# A nanobody against a Paenibacillus sigma factor

The target is an RNA polymerase sigma-70 factor of the ECF subfamily, from Paenibacillus.

Target sequence: MKGTAVPSEKNEMRDASKSLSFGEKTEILKRYEAFSYQIAHYLLQEERAAQSAAEGALLELYRSEEFFRLTAIQKGEYVRKVSMKHALLVRRQADTSRMRA

Starting nanobody, numbered sequentially: QVQLVESGGGLVQAGGSLTLSCVASGRTFSVPAMGWFRQAPGKEREFVAAISRRLGITNYADSVKGRFTISRDDAKNTVYLQMNSLKPEETAVYYCAASRRWLGDSDEEDYVYWGQGTQVTVSS

In silico complex, binder last:
């Protein structure tokens, strides 16, 4: 890896050598909950579906060690990609359920 | 928008067990995490445990780990707190609370809906 510890992110790289606690991870993810929901809602136009997609996205981010090592800008891009992915998955499930009704 | 109703409180001897229930109604999809706080006489309300309703991810206060188990039945909009090996100092009013956060953290400020509370009394 050619990454250097960015001055403002040196402490984040230090955290990568030690497992982040539940509280540390949730504090970071709080910054992105609204953003994830907004992306999902834009794509799905339905509160229940958007909530489901955002929960799935945040769970994937919670489980990703890579995510927590990223810079703030990189984290934002990662959240966008994962949130769009989960919104698409929810939409496909909704389409399938509607066909069964 | 969300109503919470606790049940299952009562009197129990030290070392005994008790299960609390909390039923949520209303726009429950808007509160993905639910949990329990307690307030002993003369003390600040403190976090006990929380669970993400759909995902099942749990969080416990250190003082109850290994003795308390939080669980849920998402189809019934209900969470449960199984309390084993109860101690007299756990005598308190136990409150059910619901959060807009996707995970249940220990920060009381993140919980936006609260039940009326149920009394648990642990006798010596």
């Amino acid at each position: 890896m050619k990454g250097t510890a960015v001055p403002s992110e040196k402490n984040e790289m230090r955290d990568a050598s030690k497992s982040l606690s539940f509280g540390e991870k949730t504090e970071i993810l709080k910054r992105y909950e609204a953003f994830s929901y907004q992306i999902a809602h834009y794509l799905l136009q339905e509160e229940r579906a958007a909530q489901s997609a955002a929960e799935g996205a945040l769970l994937e981010l919670y489980r990703s060690e890579e995510f927590f090592r990223l810079t703030a800008i990189q984290k934002g891009e990662y959240v966008r990609k994962v949130s769009m992915k989960h919104a698409l998955l929810v939409r496909r499930q909704a389409d399938t359920s509607r066909m069964r009704a | 928008q969300v109503q919470l109703v606790e049940s299952g409180g009562g009197l129990v001897q030290a070392g005994g067990s008790l299960t609390l229930s909390c039923v949520a109604s209303g726009r429950t999809f808007s509160v993905p995490a639910m949990g329990w706080f307690r307030q002993a006489p003369g003390k600040e309300r403190e976090f006990v445990a929380a669970i993400s309703r759909r995902l099942g991810i749990t969080n416990y206060a250190d003082s109850v780990k290994g003795r308390f188990t939080i669980s849920r039945d998402d189809a019934k909009n209900t969470v449960y707190l199984q309390m084993n090996s109860l101690k007299p100092e756990e005598t308190a009013v136990y409150y059910c609370a619901a959060s807009r956060r996707w995970l249940g953290d220990s920060d009381e400020e993140d919980y936006v809906y609260w039940g009326q509370g149920t009394q648990v009394t642990v006798s010596s």

All structures and outcomes here are model predictions, untested by experiment.

## CDR2 and the target's hydrophobic side chains

Step 1, N59F, is strongly disfavored by the calculation. The binder's Asn59, in CDR2, rests against the target's Phe22. Two aromatic rings might seem a natural pair, but with the bulkier side chain the model cannot place the nanobody reliably.

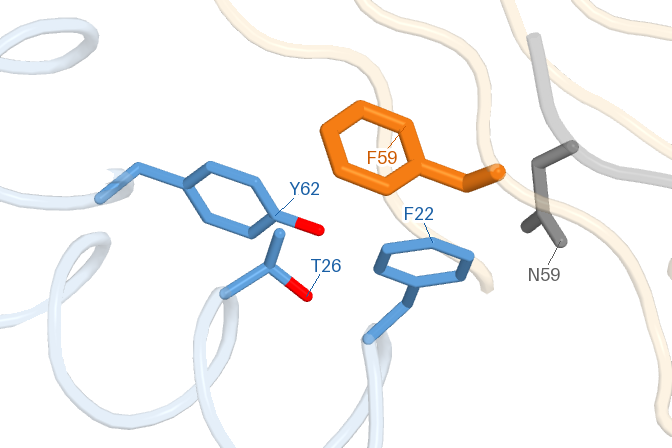
N59F beside target Phe22, Thr26 and Tyr62, with the old side chain gray, the new one orange and target residues blue. Dashes in these pictures mark polar contacts in a single prediction; some don't hold up in repeat predictions, and the text doesn't count them.

Step 2, L55F+I57F+N59D, has a large negative predicted effect. Binder Leu55 originally touches target Leu59, while Ile57 grazes that residue and Phe22. Adding two rings and a charge leaves no dependable binding geometry, and the substitutions cannot be judged separately.

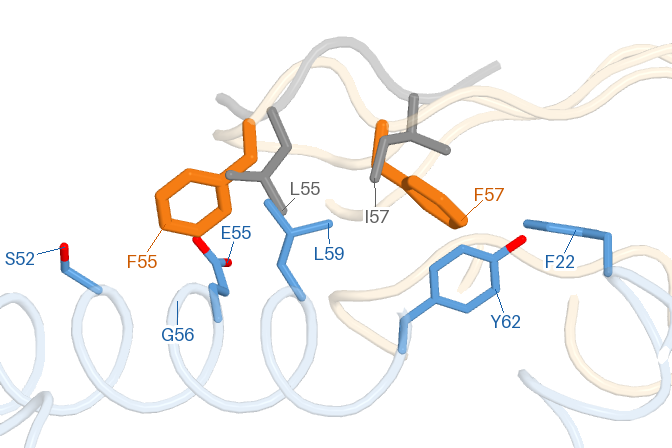
I57F and L55F near target Phe22, Glu55, Leu59 and Tyr62.

## Aromatic residues and their neighbors

Step 3, F29W+N59F+W102F, gives higher predicted affinity and becomes the working design. The nanobody shifts on the target. In CDR1, Trp29 keeps the contacts with target Glu47 and Arg48 and extends to Gln51. Binder residue 59 moves from target Phe22 to Thr26.

In CDR3, Trp102 had lain against target Leu29, Glu33, Leu58, Leu59 and Tyr62. Phe102 instead meets Glu33, Tyr37, Gln51, Ala54, Glu55 and Leu58. It lacks tryptophan's ring NH, but hydrogen-bonds to Glu33 through the backbone. This step alone cannot assign credit to any one substitution.

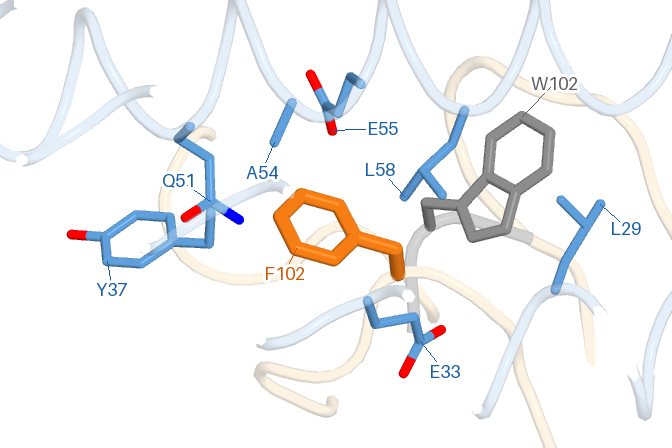
W102F among target Leu29, Glu33, Tyr37, Gln51, Ala54, Glu55 and Leu58.

In step 4, S30N lowers predicted affinity. Serine and asparagine both merely skim target Gln51 from CDR1. However, the salt bridge from binder Arg27 to target Glu47 disappears, as do some CDR2 contacts, suggesting an indirect effect on how the loops sit.

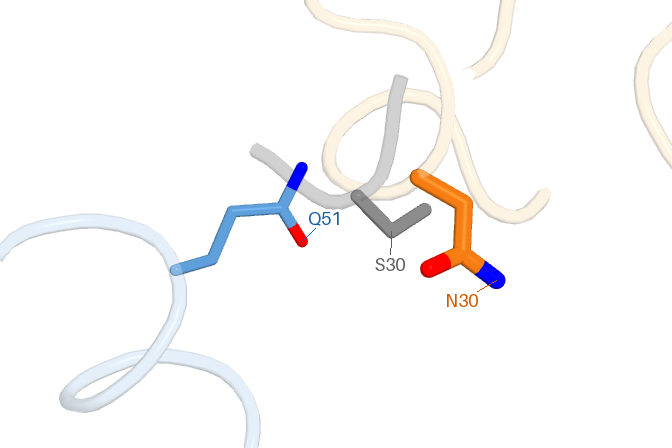
S30N beside target Gln51.

Step 5, S30N+R54G+L103K, is heavily disfavored by the calculation. The binder loses the salt bridge from Arg54 to target Glu55 and gains a charge at 103, where leucine lay against target Thr26, Leu29, Lys30 and Glu33. No trustworthy complex emerges, and any of the substitutions could contribute.

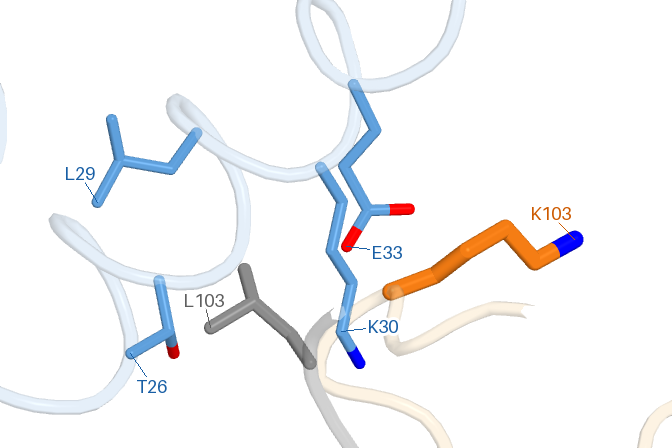
L103K laid onto the earlier design's pose, with target Thr26, Leu29, Lys30 and Glu33.

Step 6, F102W, makes predicted affinity much lower. Restoring tryptophan in place of the phenylalanine seated between target Glu33 and Leu58 leaves the binding position uncertain. The smaller ring seems to fit better in this background. Tryptophan did give a modelled interface in the starting design, so its cost may depend on the accompanying Phe59.

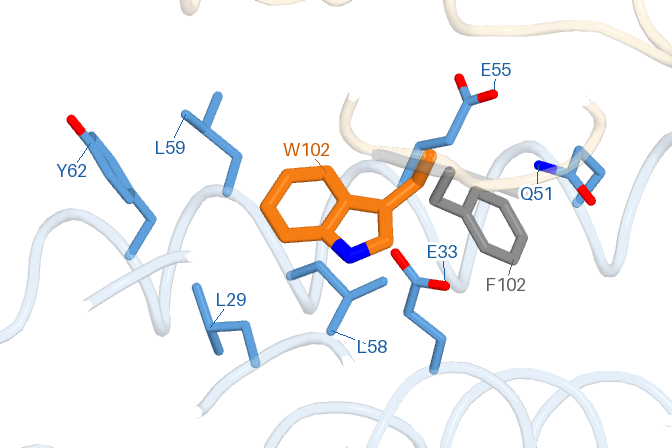
F102W with target Leu29, Glu33, Leu58, Leu59 and Tyr62.

## The CDR1 and CDR3 loops

For step 7, R27K+P32N+G104W, the predicted effect is strongly negative. In the working design, binder Arg27 pairs with target Glu47, Pro32 lightly brushes Gln51 and Glu55, and Gly104 makes a backbone hydrogen bond with Lys30. Replacing proline and glycine could reshape both loops, but the variant has no reliable placement from which to judge.

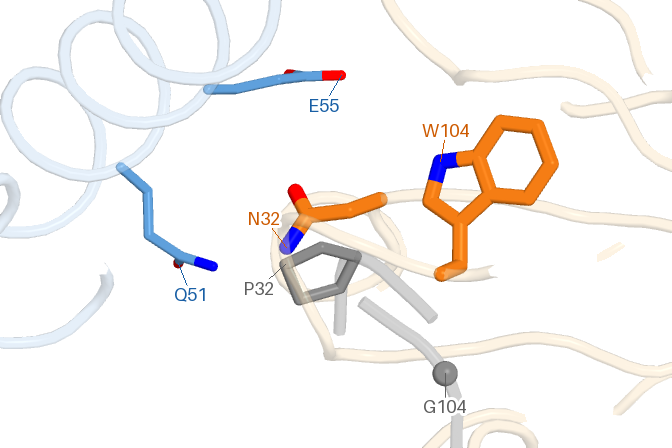
G104W and P32N, with target Gln51 and Glu55.

Step 8, L103P, sharply lowers predicted affinity, and the model finds no convincing complex. Besides its side-chain contacts, binder Leu103 forms a backbone hydrogen bond with target Glu33. Proline has no backbone NH and restricts the loop, so it may disrupt both interactions.

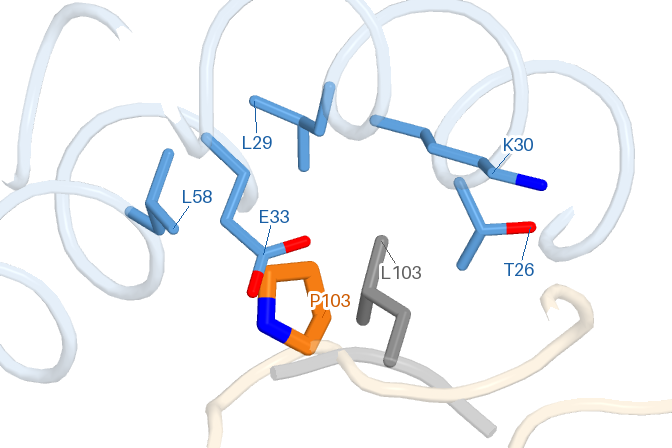
L103P among target Thr26, Leu29, Lys30, Glu33 and Leu58.

In step 9, P32K is strongly disfavored by the calculation. Lysine could in principle pair with target Glu55, yet the docking becomes unreliable. Since binder Pro32 makes so little contact, its value may lie in its compactness or in holding CDR1 in shape.

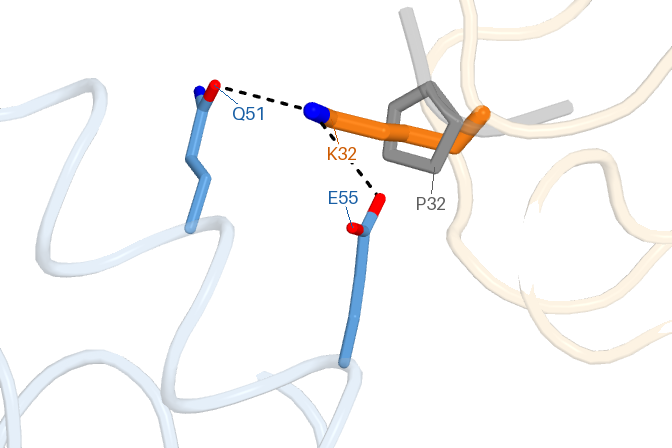
P32K near target Gln51 and Glu55.

## Charge and packing around Glu55 and Glu33

Step 10, R53H, has a negative predicted effect. Both side chains sit in CDR2 at the fringe of target Glu55, so the contacts do not explain the result. Losing a positive charge near that glutamate is one possibility.

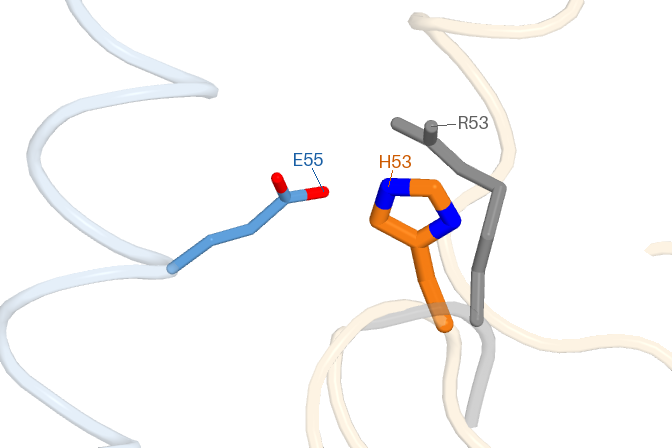
R53H near target Glu55.

With L103D in step 11, predicted affinity is far lower and the binding geometry is unresolved. Aspartate puts a negative charge where binder Leu103 touched target Leu29 and Glu33. Together with the proline result, this suggests a need for a nonpolar side chain on an ordinary backbone.

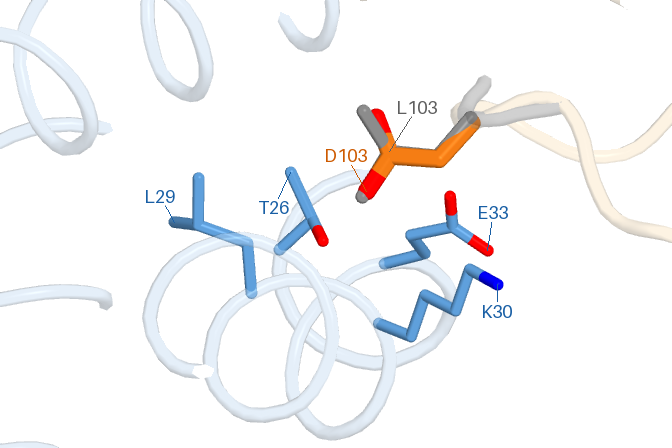
L103D laid onto the earlier design's pose, with target Thr26, Leu29, Lys30 and Glu33.

Step 12, R54V, leaves predicted affinity about the same, and the working design keeps arginine. Valine still touches target Glu55 but cannot form the salt bridge. That exposed charge pair apparently contributes little.

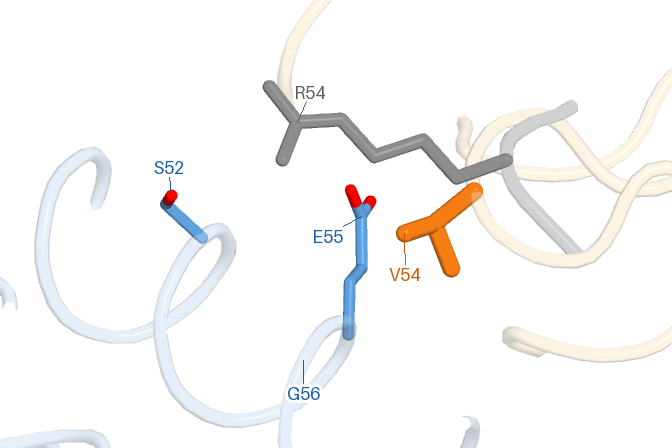
R54V beside target Ser52, Glu55 and Gly56.

Step 13, S30I+F59L+F102A, has a large negative predicted effect, with no credible placement. The binder changes beside target Gln51 and Thr26 and loses the broadly contacting ring at 102. The cavity left by alanine is a plausible cause, though it is not isolated here.

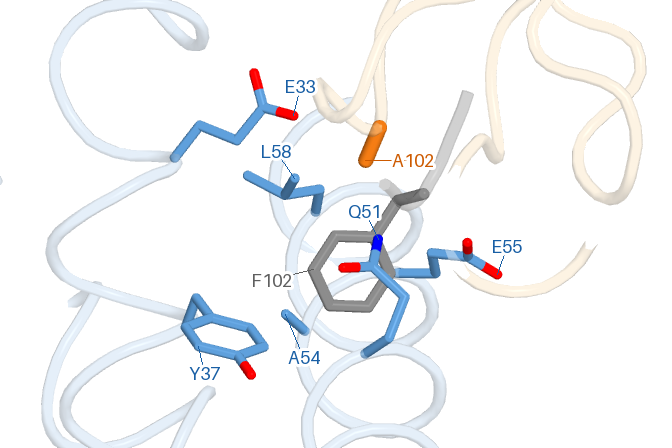
F102A among target Glu33, Tyr37, Gln51, Ala54, Glu55 and Leu58.

## The edges of the interface

Step 14, F59N, is favored by the calculation and enters the working design. Binder residue 59 leaves target Thr26 and returns to Phe22. Binder Leu103 regains target Tyr62, and Arg54 trades its salt bridge for contact with target Leu59. As in step 1, the smaller, polar asparagine appears to suit this position better. The gain in step 3 therefore probably came despite N59F.

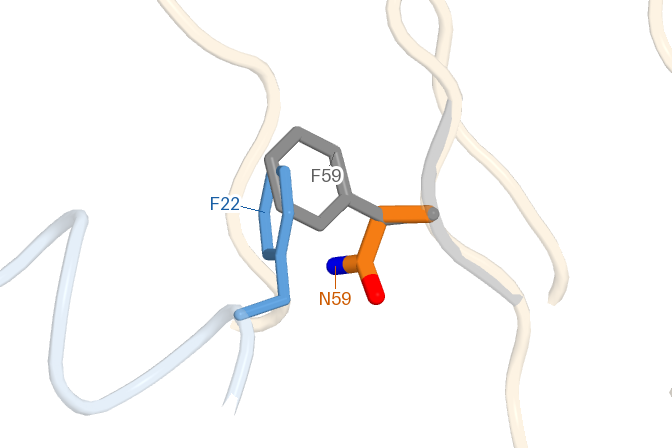
F59N with target Phe22, the old binder laid onto the new pose.

In step 15, D110T gives lower predicted affinity. Asp110 in CDR3 forms a salt bridge with target Lys30, whereas threonine makes no lasting contact. Other contacts rearrange too, but the result suggests that this charge pair matters.

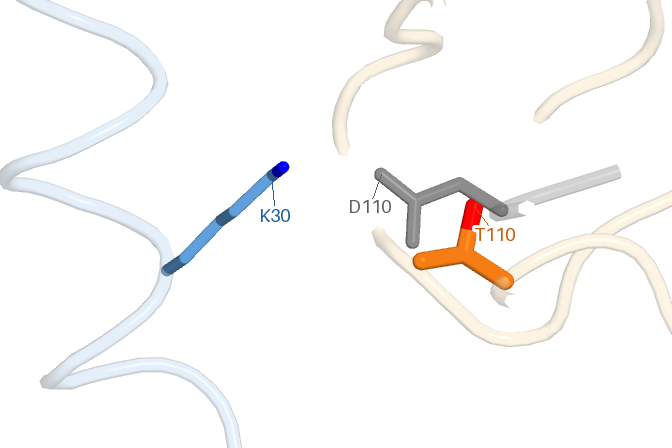
D110T near target Lys30.

Step 16, P32Q, is strongly disfavored by the calculation. Binder Pro32 now lies against target Glu55, which glutamine only grazes. The salt bridges from binder Arg27 to target Glu47 and from Arg53 to Glu55 also vanish, consistent with proline helping to position the loops.

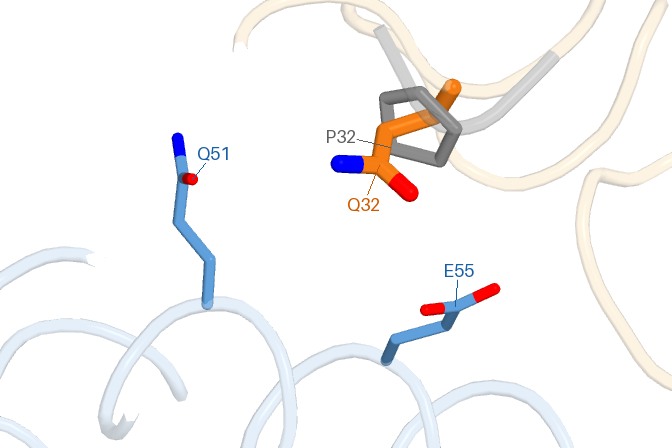
P32Q near target Gln51 and Glu55.

Step 17, L55S, has a positive predicted effect and is carried forward. Binder Leu55 touched target Leu59 and Arg63, while serine retains only Leu59. Elsewhere, binder Asp105 is no longer close to the like-charged target Glu27, although Arg53 loses its salt bridge. A small polar residue may let CDR2 settle more comfortably, even with less contact.

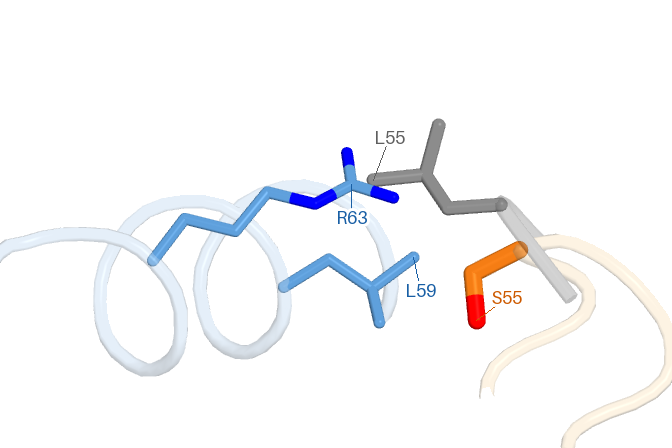
L55S beside target Leu59 and Arg63.

Step 18, R101N, is essentially neutral in the calculation and is not adopted. Arg101 in CDR3 bridges to target Glu33 but also approaches the positive Lys30. Asparagine removes that repulsion and hydrogen-bonds to Glu33. Binder Arg53 regains its salt bridge, while Asp105 and Asp110 approach target Glu27. The gains and losses plausibly cancel.

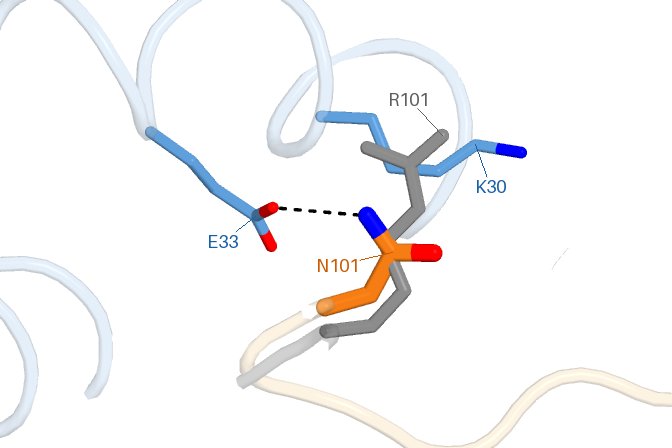
R101N with target Lys30 and Glu33.

Step 19, R54K+T58D+N59F, lowers predicted affinity. Lys54 keeps a hydrogen bond to target Ser52 but loses the one to its backbone. Asp58 gives up threonine's faint contact with target Phe22, which Phe59 still touches. The result agrees with the earlier preference for Asn59, without isolating it.

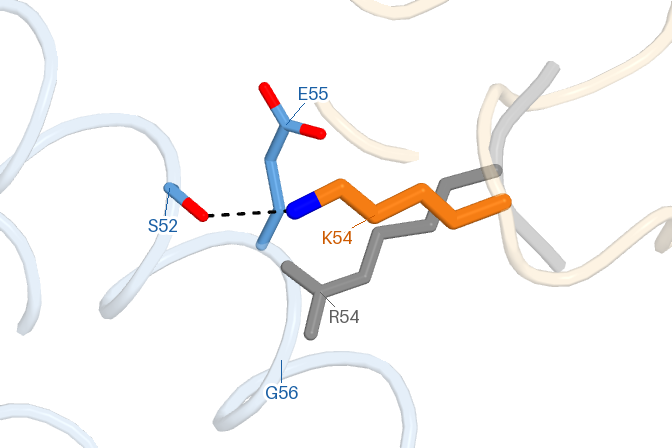
R54K beside target Ser52, Glu55 and Gly56.

## What the target wants from a binder

The best design is that of step 17, carrying F29W+L55S+W102F. Its interface is modelled with confidence, and its predicted affinity is far higher than at the start.

Final sequence: QVQLVESGGGLVQAGGSLTLSCVASGRTWSVPAMGWFRQAPGKEREFVAAISRRSGITNYADSVKGRFTISRDDAKNTVYLQMNSLKPEETAVYYCAASRRFLGDSDEEDYVYWGQGTQVTVSS

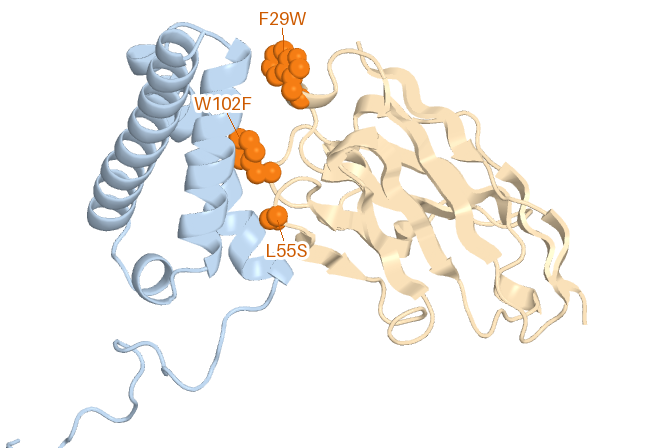
The final complex, with the target pale blue, the binder pale orange and side chains that differ from the start as orange spheres.

The predictions favor a hydrophobic CDR3 core on the target's helices: Phe102 against target Glu33, Ala54, Glu55 and Leu58, and Leu103 against Thr26 and Tyr62. Around it, the binder's acidic Asp105 and Asp110 pair with target Lys30, with direct support for keeping Asp110.

In CDR1, the favored design keeps the compact Pro32 and Ser30, pairs Arg27 with target Glu47, and lays Trp29 across Glu47, Arg48 and Gln51, although that tryptophan's benefit is never isolated. In CDR2, the calculations prefer modest polar side chains, Ser55 by target Leu59 and Asn59 by Phe22, and arginine over histidine at 53. Binder positions 54 and 101 each tolerate an uncharged replacement.

The predictions argue against phenylalanine at binder position 59, especially alongside Trp102, against proline or aspartate at 103, and against long polar side chains in place of Pro32.